Side-chain replacements in a helical minibinder against a winged helix-turn-helix regulator

The starting design was a 70-residue minibinder whose two helices, joined by a short loop, lay across a largely helical surface of its target, a winged helix-turn-helix transcriptional regulator from Acidobacteriaceae. The structures and binding effects described here are model predictions, and experiments might show something different.

Target sequence: MVPGEDNHRAEALEPDLSEAGFRQLAEFRHRIRQFLRFSEEAARSKGIEPHQHQLLLALKGLPKGTRPTVTALSQQLCIRHHSTVELVNRLVDQGAIRRRPGDHDHREVLVELTAHGETLLHRLSVLHREELRVSGPALSKSLWAVVHHSGRGSRRPA

Starting binder sequence: MDEEIRELYEELVDIAEEARRILEAAADDPDGDLMWVEFWRLWWRLTRVWSRFMREIEEARRRRRRRRRR

A model of the two together, with the target as the first chain:
């Protein structure tokens, strides 16, 4: 805690300031990844592939001002545009989403959830909520540890 | 550089704080559709910020290696 250029920068800007914080962030990310594994199994239990479920979630989670283009979805899913088109095709075939042309550029494809897609997401949300109810408190405690190590809950005496 | 790493770290902490709030609210309320949507948005944000954070750290390590001799 000595104020010096190297010590100050190491504490604030170097990975080593964050070495315990790094481990807490990595543990947080690991716990989220475990939850995502559950999510993949849940999607398959409802007859859709995990990437299809993720596309439905991306649609549901878009801010109201965000246009639901294939490009926007591919960016959120971090996959290629072509792969996103394939996911859209399969979900349209299943009746979970539909396409419409864009208002300003008719070559732009906008994607919307159908009532069936909303129902499917709701069923999956119930499964996810039940899992979070069981495992969520422990996950929340690990997240709180991250916040405390960032200095927001520092143990320094006042 | 170092400012960018610090900013990304602080954003990761903000994400963790938000995740805790969402998970606690989800445990108390059966209004699950909205909570799941917010959780997905949080996961997307975490993934992007984490990837950038690790890249910046690796690049900073490379620059130190080049400037250092032996």

The binder's first helix ran along the target from L132 to R152 and also reached target L25 and F28. Its second helix set a row of aromatic side chains against the target helix bearing F22, I32 and F35, and extended to the region around target L57 and G61. Each mutant was compared with the reference, meaning the best design up to that point, initially the starting design. All replacements were in the binder.

The first mutant, I57T, altered an isoleucine in the second helix that rested against target F22. Predicted binding was essentially unchanged. Threonine kept the contact with F22, suggesting that a smaller branched side chain could serve here.

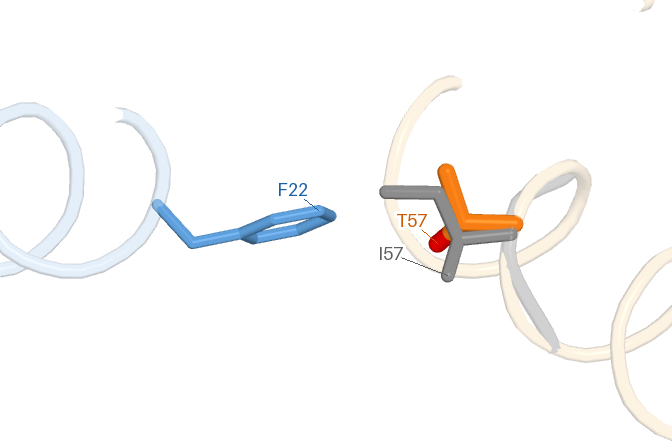
I57T beside target F22, with the old binder laid onto the new pose, the old side chain in gray, the new one in orange and the target residue in blue. The close-ups each come from a single predicted structure, whose polar contacts are dashed; the discussion ignores those that don't recur across predictions.

In the first helix, R20L replaced an arginine that lay against target L143 and W144. The replacement was predicted to improve binding, and this mutant became the reference. Leucine contacted target S140 and L143, while binder E10 gained a backbone hydrogen bond to target R152 and binder R68 a salt bridge to target E11. A nonpolar side chain probably suited this largely hydrophobic patch better than a charged one.

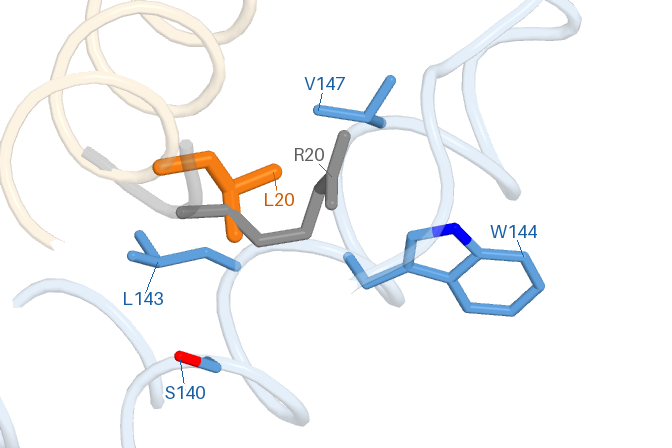
R20L with target S140, L143, W144 and V147.

W50R exchanged a second-helix tryptophan that covered target F22, L25, A26 and R29. The mutant was a far poorer predicted binder and was discarded. It could not be placed reliably on the target, so its contacts are unknown. Losing a broad nonpolar ring and bringing a positive charge near target R29 are both plausible causes.

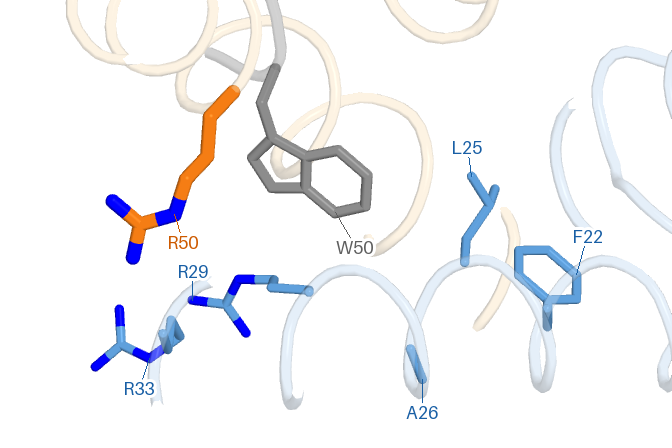
W50R with target F22, L25, A26, R29 and R33.

The next mutant combined R21E + L23Q + L46D. In the first helix, R21 had no lasting partner and L23 touched target L132, L139 and S140; in the second, L46 met target F28, R29 and I32. Together the replacements were predicted to weaken binding greatly, and none was kept. Q23 hydrogen-bonded to target S140, D46 formed a salt bridge with target R29, and E21 remained free. The new polar bonds apparently did not repay the loss of hydrophobic packing, although no single replacement could be blamed.

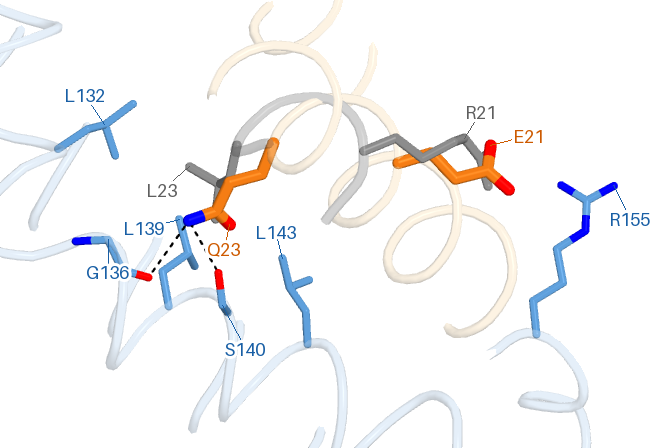
L23Q and R21E with nearby target residues, including L132, L139, S140 and L143.

D14E lengthened a first-helix aspartate that formed a salt bridge with target R152. This made little difference to predicted binding, and the reference stood. The glutamate found no stable partner, and binder E10 lost its backbone bond to R152, while binder M1 gained a contact with target D16. The original salt bridge therefore seemed dispensable.

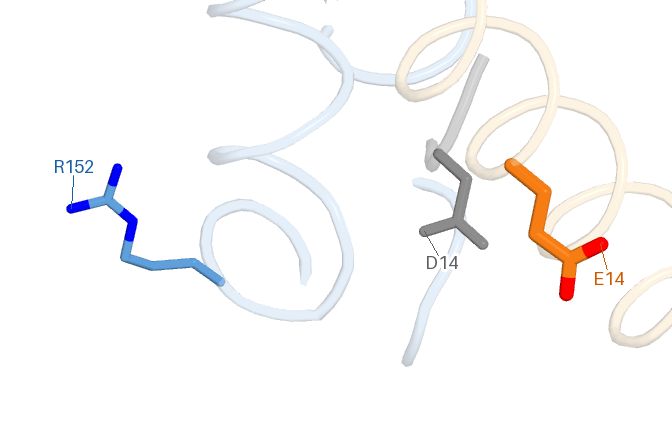
D14E beside target R152.

Near the binder's C-terminus, R68L removed the arginine paired with target E11. The mutant was neither a better nor a poorer predicted binder and was not retained. Leucine made no persistent contact, which suggested that this peripheral charge pair had contributed little.

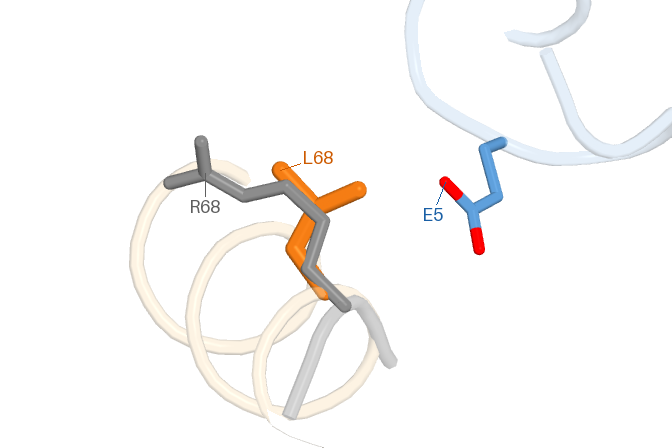
R68L with target E5, the old binder superimposed on the new pose.

A26I enlarged a first-helix alanine that only grazed target L132. Predicted binding stayed about level, so alanine remained. Isoleucine packed more fully against L132 and binder I57 reached target L17, but the added contacts brought no evident benefit.

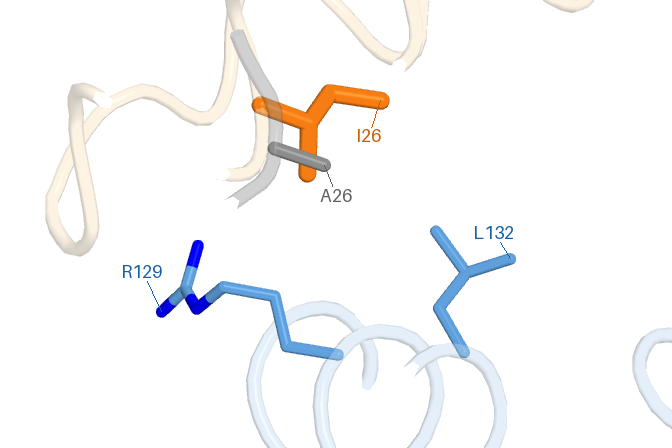
A26I with target R129 and L132.

L23S + D33E + R41Q involved both helices. Binder L23 sat against target L132, L139 and S140; D33 lightly touched target L57, K60, L121, H122 and S125; and R41 hydrogen-bonded to the backbone of target G61. The combination was predicted to diminish binding sharply and was dropped. S23 had no steady contact, E33 made only glancing ones, and Q41 kept the backbone bond. Elsewhere, binder F39 lost target F35 and binder Y9 lost target S150. Removal of the leucine's packing was a likely contributor, but its effect was not isolated.

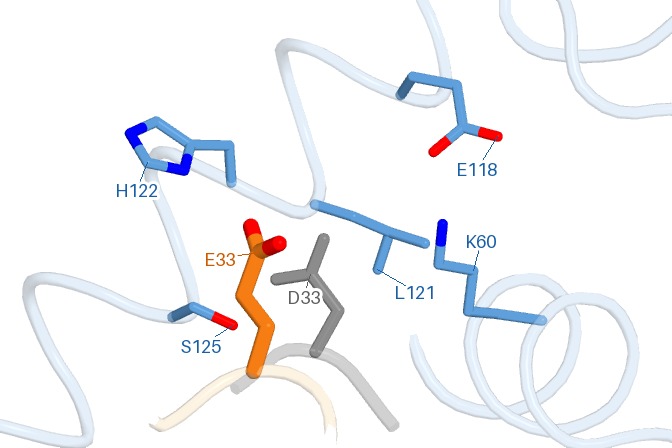
D33E with target K60, E118, L121, H122 and S125.

Early in the second helix, W36Y replaced a tryptophan lodged among target F35, S125, H128, R129 and L132. No appreciable change in binding was predicted, and tryptophan stayed. Tyrosine contacted target L57 and H128, while binder M35 took up a contact with target L132, perhaps compensating for the smaller ring.

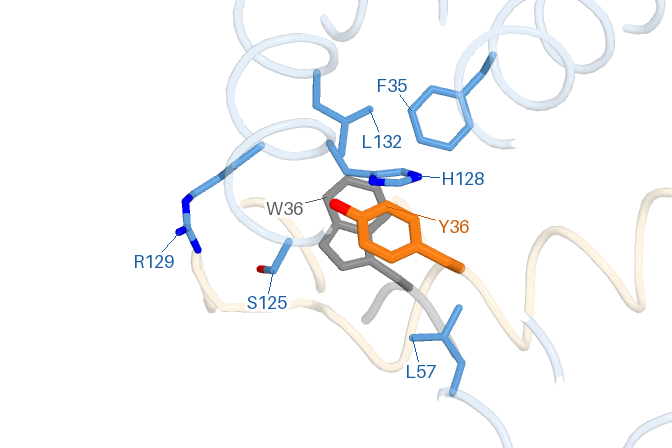
W36Y with target F35, L57, S125, H128, R129 and L132.

L46K changed the leucine that lay on target F28, R29 and I32. It was predicted to impair binding and was set aside. Lysine still reached F28 and I32, but its positive charge came close to that of R29. Repulsion may have contributed, although the earlier mutant containing aspartate here had also fared badly, so a cost of placing either charge on this hydrophobic patch would fit both results.

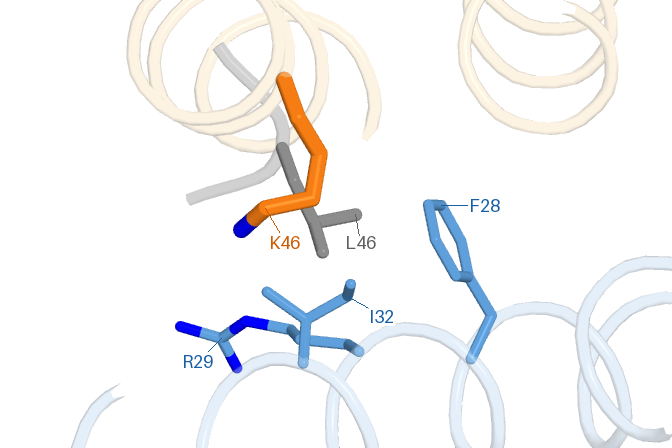
L46K with target F28, R29 and I32.

W50L put leucine in place of the tryptophan spanning target F22, L25, A26 and R29. The result was a poorer predicted binder, which was not kept. Leucine touched target F28 and R29, and the binder shifted, its Y9 moving from target L17 and L25 to target L13 and E14. Taken with W50R, this suggested that the site favored the size and flat shape of tryptophan as well as its hydrophobicity.

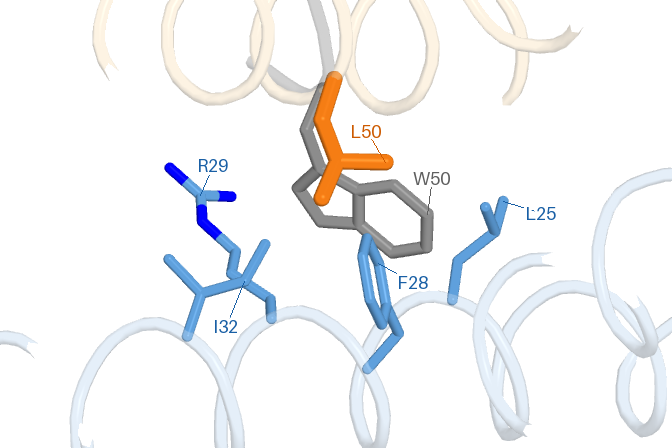
W50L with target L25, F28, R29 and I32, the old binder laid onto the new pose.

In the middle of the first helix, A16R replaced an alanine facing target F28 and V146. The replacement was predicted to weaken binding, and the reference was retained. In a shifted pose, arginine hydrogen-bonded to target S140 and lay against target L143 and W144, while binder Y9 again left target L17 and L25. The space occupied by alanine was probably too tight for a long, charged side chain.

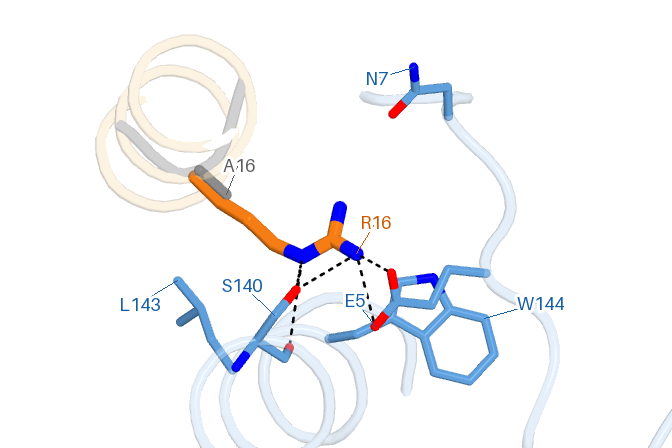
A16R with target E5, N7, S140, L143 and W144, the old binder overlaid on the new pose.

R67K exchanged an arginine near the end of the second helix that had no regular contact with the target. Predicted binding was much the same, and the replacement was not adopted. Lysine was equally unengaged, consistent with a position outside the interface.

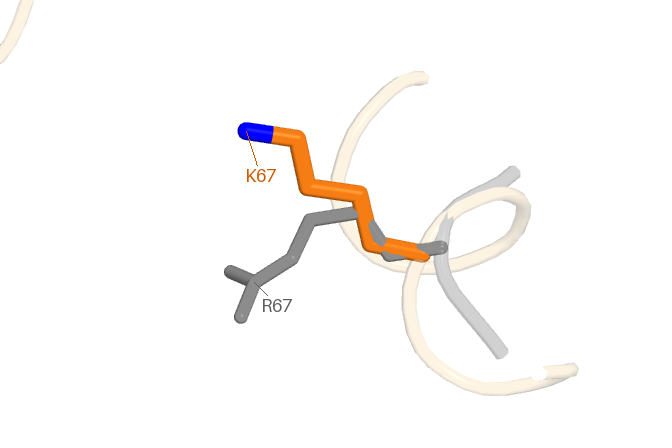
R67K with the old binder laid onto the new pose and no target residue near enough to draw.

E10N altered a first-helix glutamate that held target R152 through both a salt bridge and a backbone hydrogen bond. The mutant was a comparable predicted binder, leaving the reference in place. Asparagine preserved only the backbone bond. As with D14E, an individual salt bridge to R152 appeared to matter little.

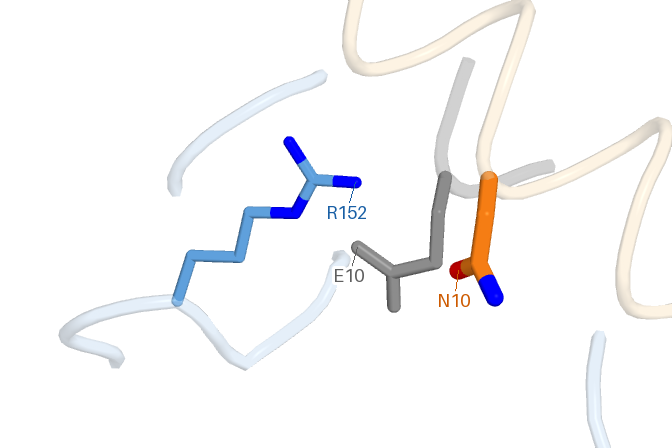
E10N beside target R152.

Y9T removed a first-helix aromatic ring that contacted target L17, L25 and S150. Binding was predicted to hold roughly steady, and tyrosine was kept. Threonine merely brushed L25, and the contacts did not explain why the lost packing was tolerated.

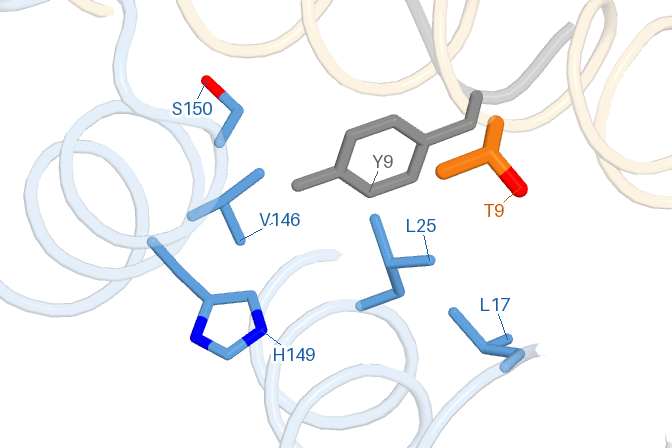
Y9T with target L17, L25, V146, H149 and S150.

In the second helix, V37L extended a valine that rested on target L57 and G61. This was predicted to boost binding greatly, and the mutant, now carrying R20L + V37L, became the reference. Leucine settled against target L57 and A58. Binder R41 also gained a hydrogen bond to target Q76, and binder W43 and W44 gained contacts with target R29 and L77, respectively. The longer side chain probably filled this nonpolar site better and helped seat the neighboring turns of the helix.

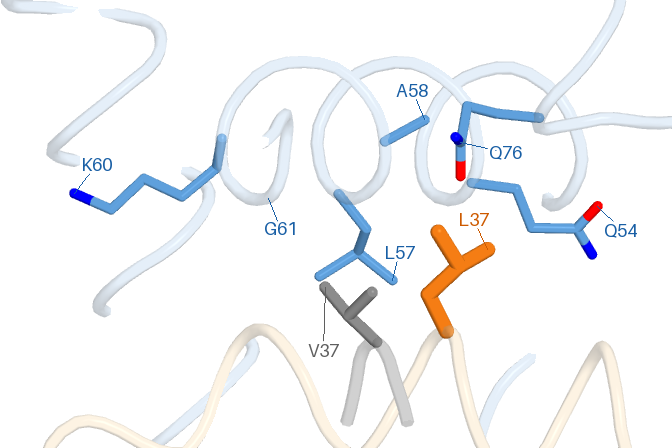
V37L with target Q54, L57, A58, K60, G61 and Q76.

D33E + W43G + I57V lay entirely in the second helix. Binder D33 had slight contact with target L57, K60, L121 and S125, W43 leaned on target R29, R33 and L36, and I57 just reached target L17. The combination was predicted to strengthen binding and was carried forward as the reference. E33 packed against target K60 and L121 and formed a salt bridge with K60, despite the nearby negative charge of target E118. G43 and V57 made only marginal contacts, while binder W40 gained a hydrogen bond to target S39. The reach of glutamate and the room left by tryptophan may both have helped, but their effects could not be separated, and D33E had also appeared in a far poorer predicted binder.

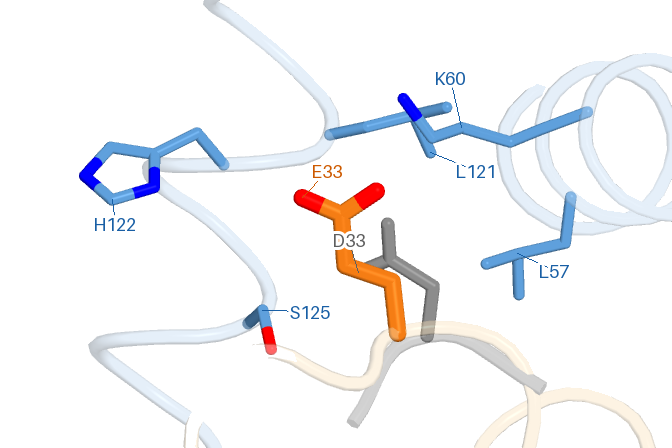
D33E with target L57, K60, L121, H122 and S125.

In the connecting loop, D29E replaced an aspartate that made a backbone hydrogen bond to target R129. Predicted binding hardly moved, and aspartate was retained. Glutamate made the same bond, as might be expected of an interaction that did not rely on the binder's side chain.

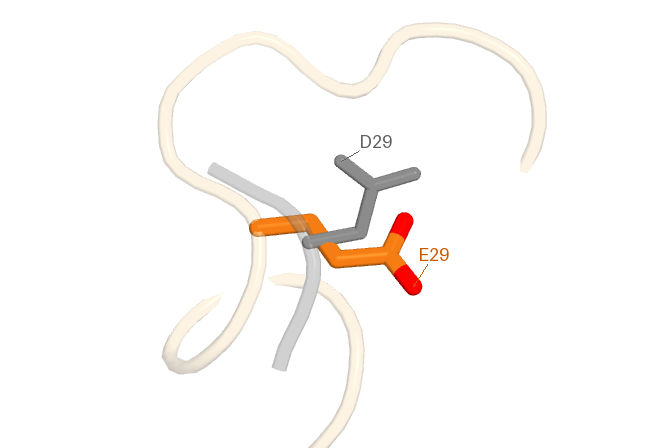
D29E, with no target residue close enough to be shown.

The best design overall carried R20L + D33E + V37L + W43G + I57V. It was a far better predicted binder than the starting design, and its interface was modelled with confidence.

Final binder sequence: MDEEIRELYEELVDIAEEALRILEAAADDPDGELMWLEFWRLGWRLTRVWSRFMREVEEARRRRRRRRRR

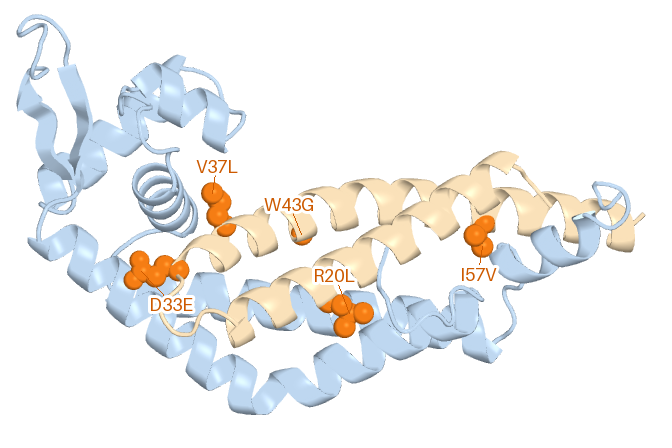
The whole final complex, with the target in pale blue, the binder in pale orange and the side chains that differ from the start as orange spheres.

Against this target, the predictions favored well-fitted nonpolar side chains along both binder helices. The clearest gains came from leucine at position 37, against target L57 and A58, and at position 20, against target L143. The predictions also favored keeping tryptophan at 50 over target L25 and R29, leucine at 46 against target F28 and I32, and a small residue at 16. Leucine at 23, and glutamate at 33 together with glycine at 43 and valine at 57, were supported only by combined replacements. Position 36 accepted either tryptophan or tyrosine, and individual salt bridges from positions 10, 14 and 68 seemed to count for little. The changes to avoid were a long, charged residue at 16, charge at 46, a smaller or charged residue at 50 and, less certainly, a polar residue at 23.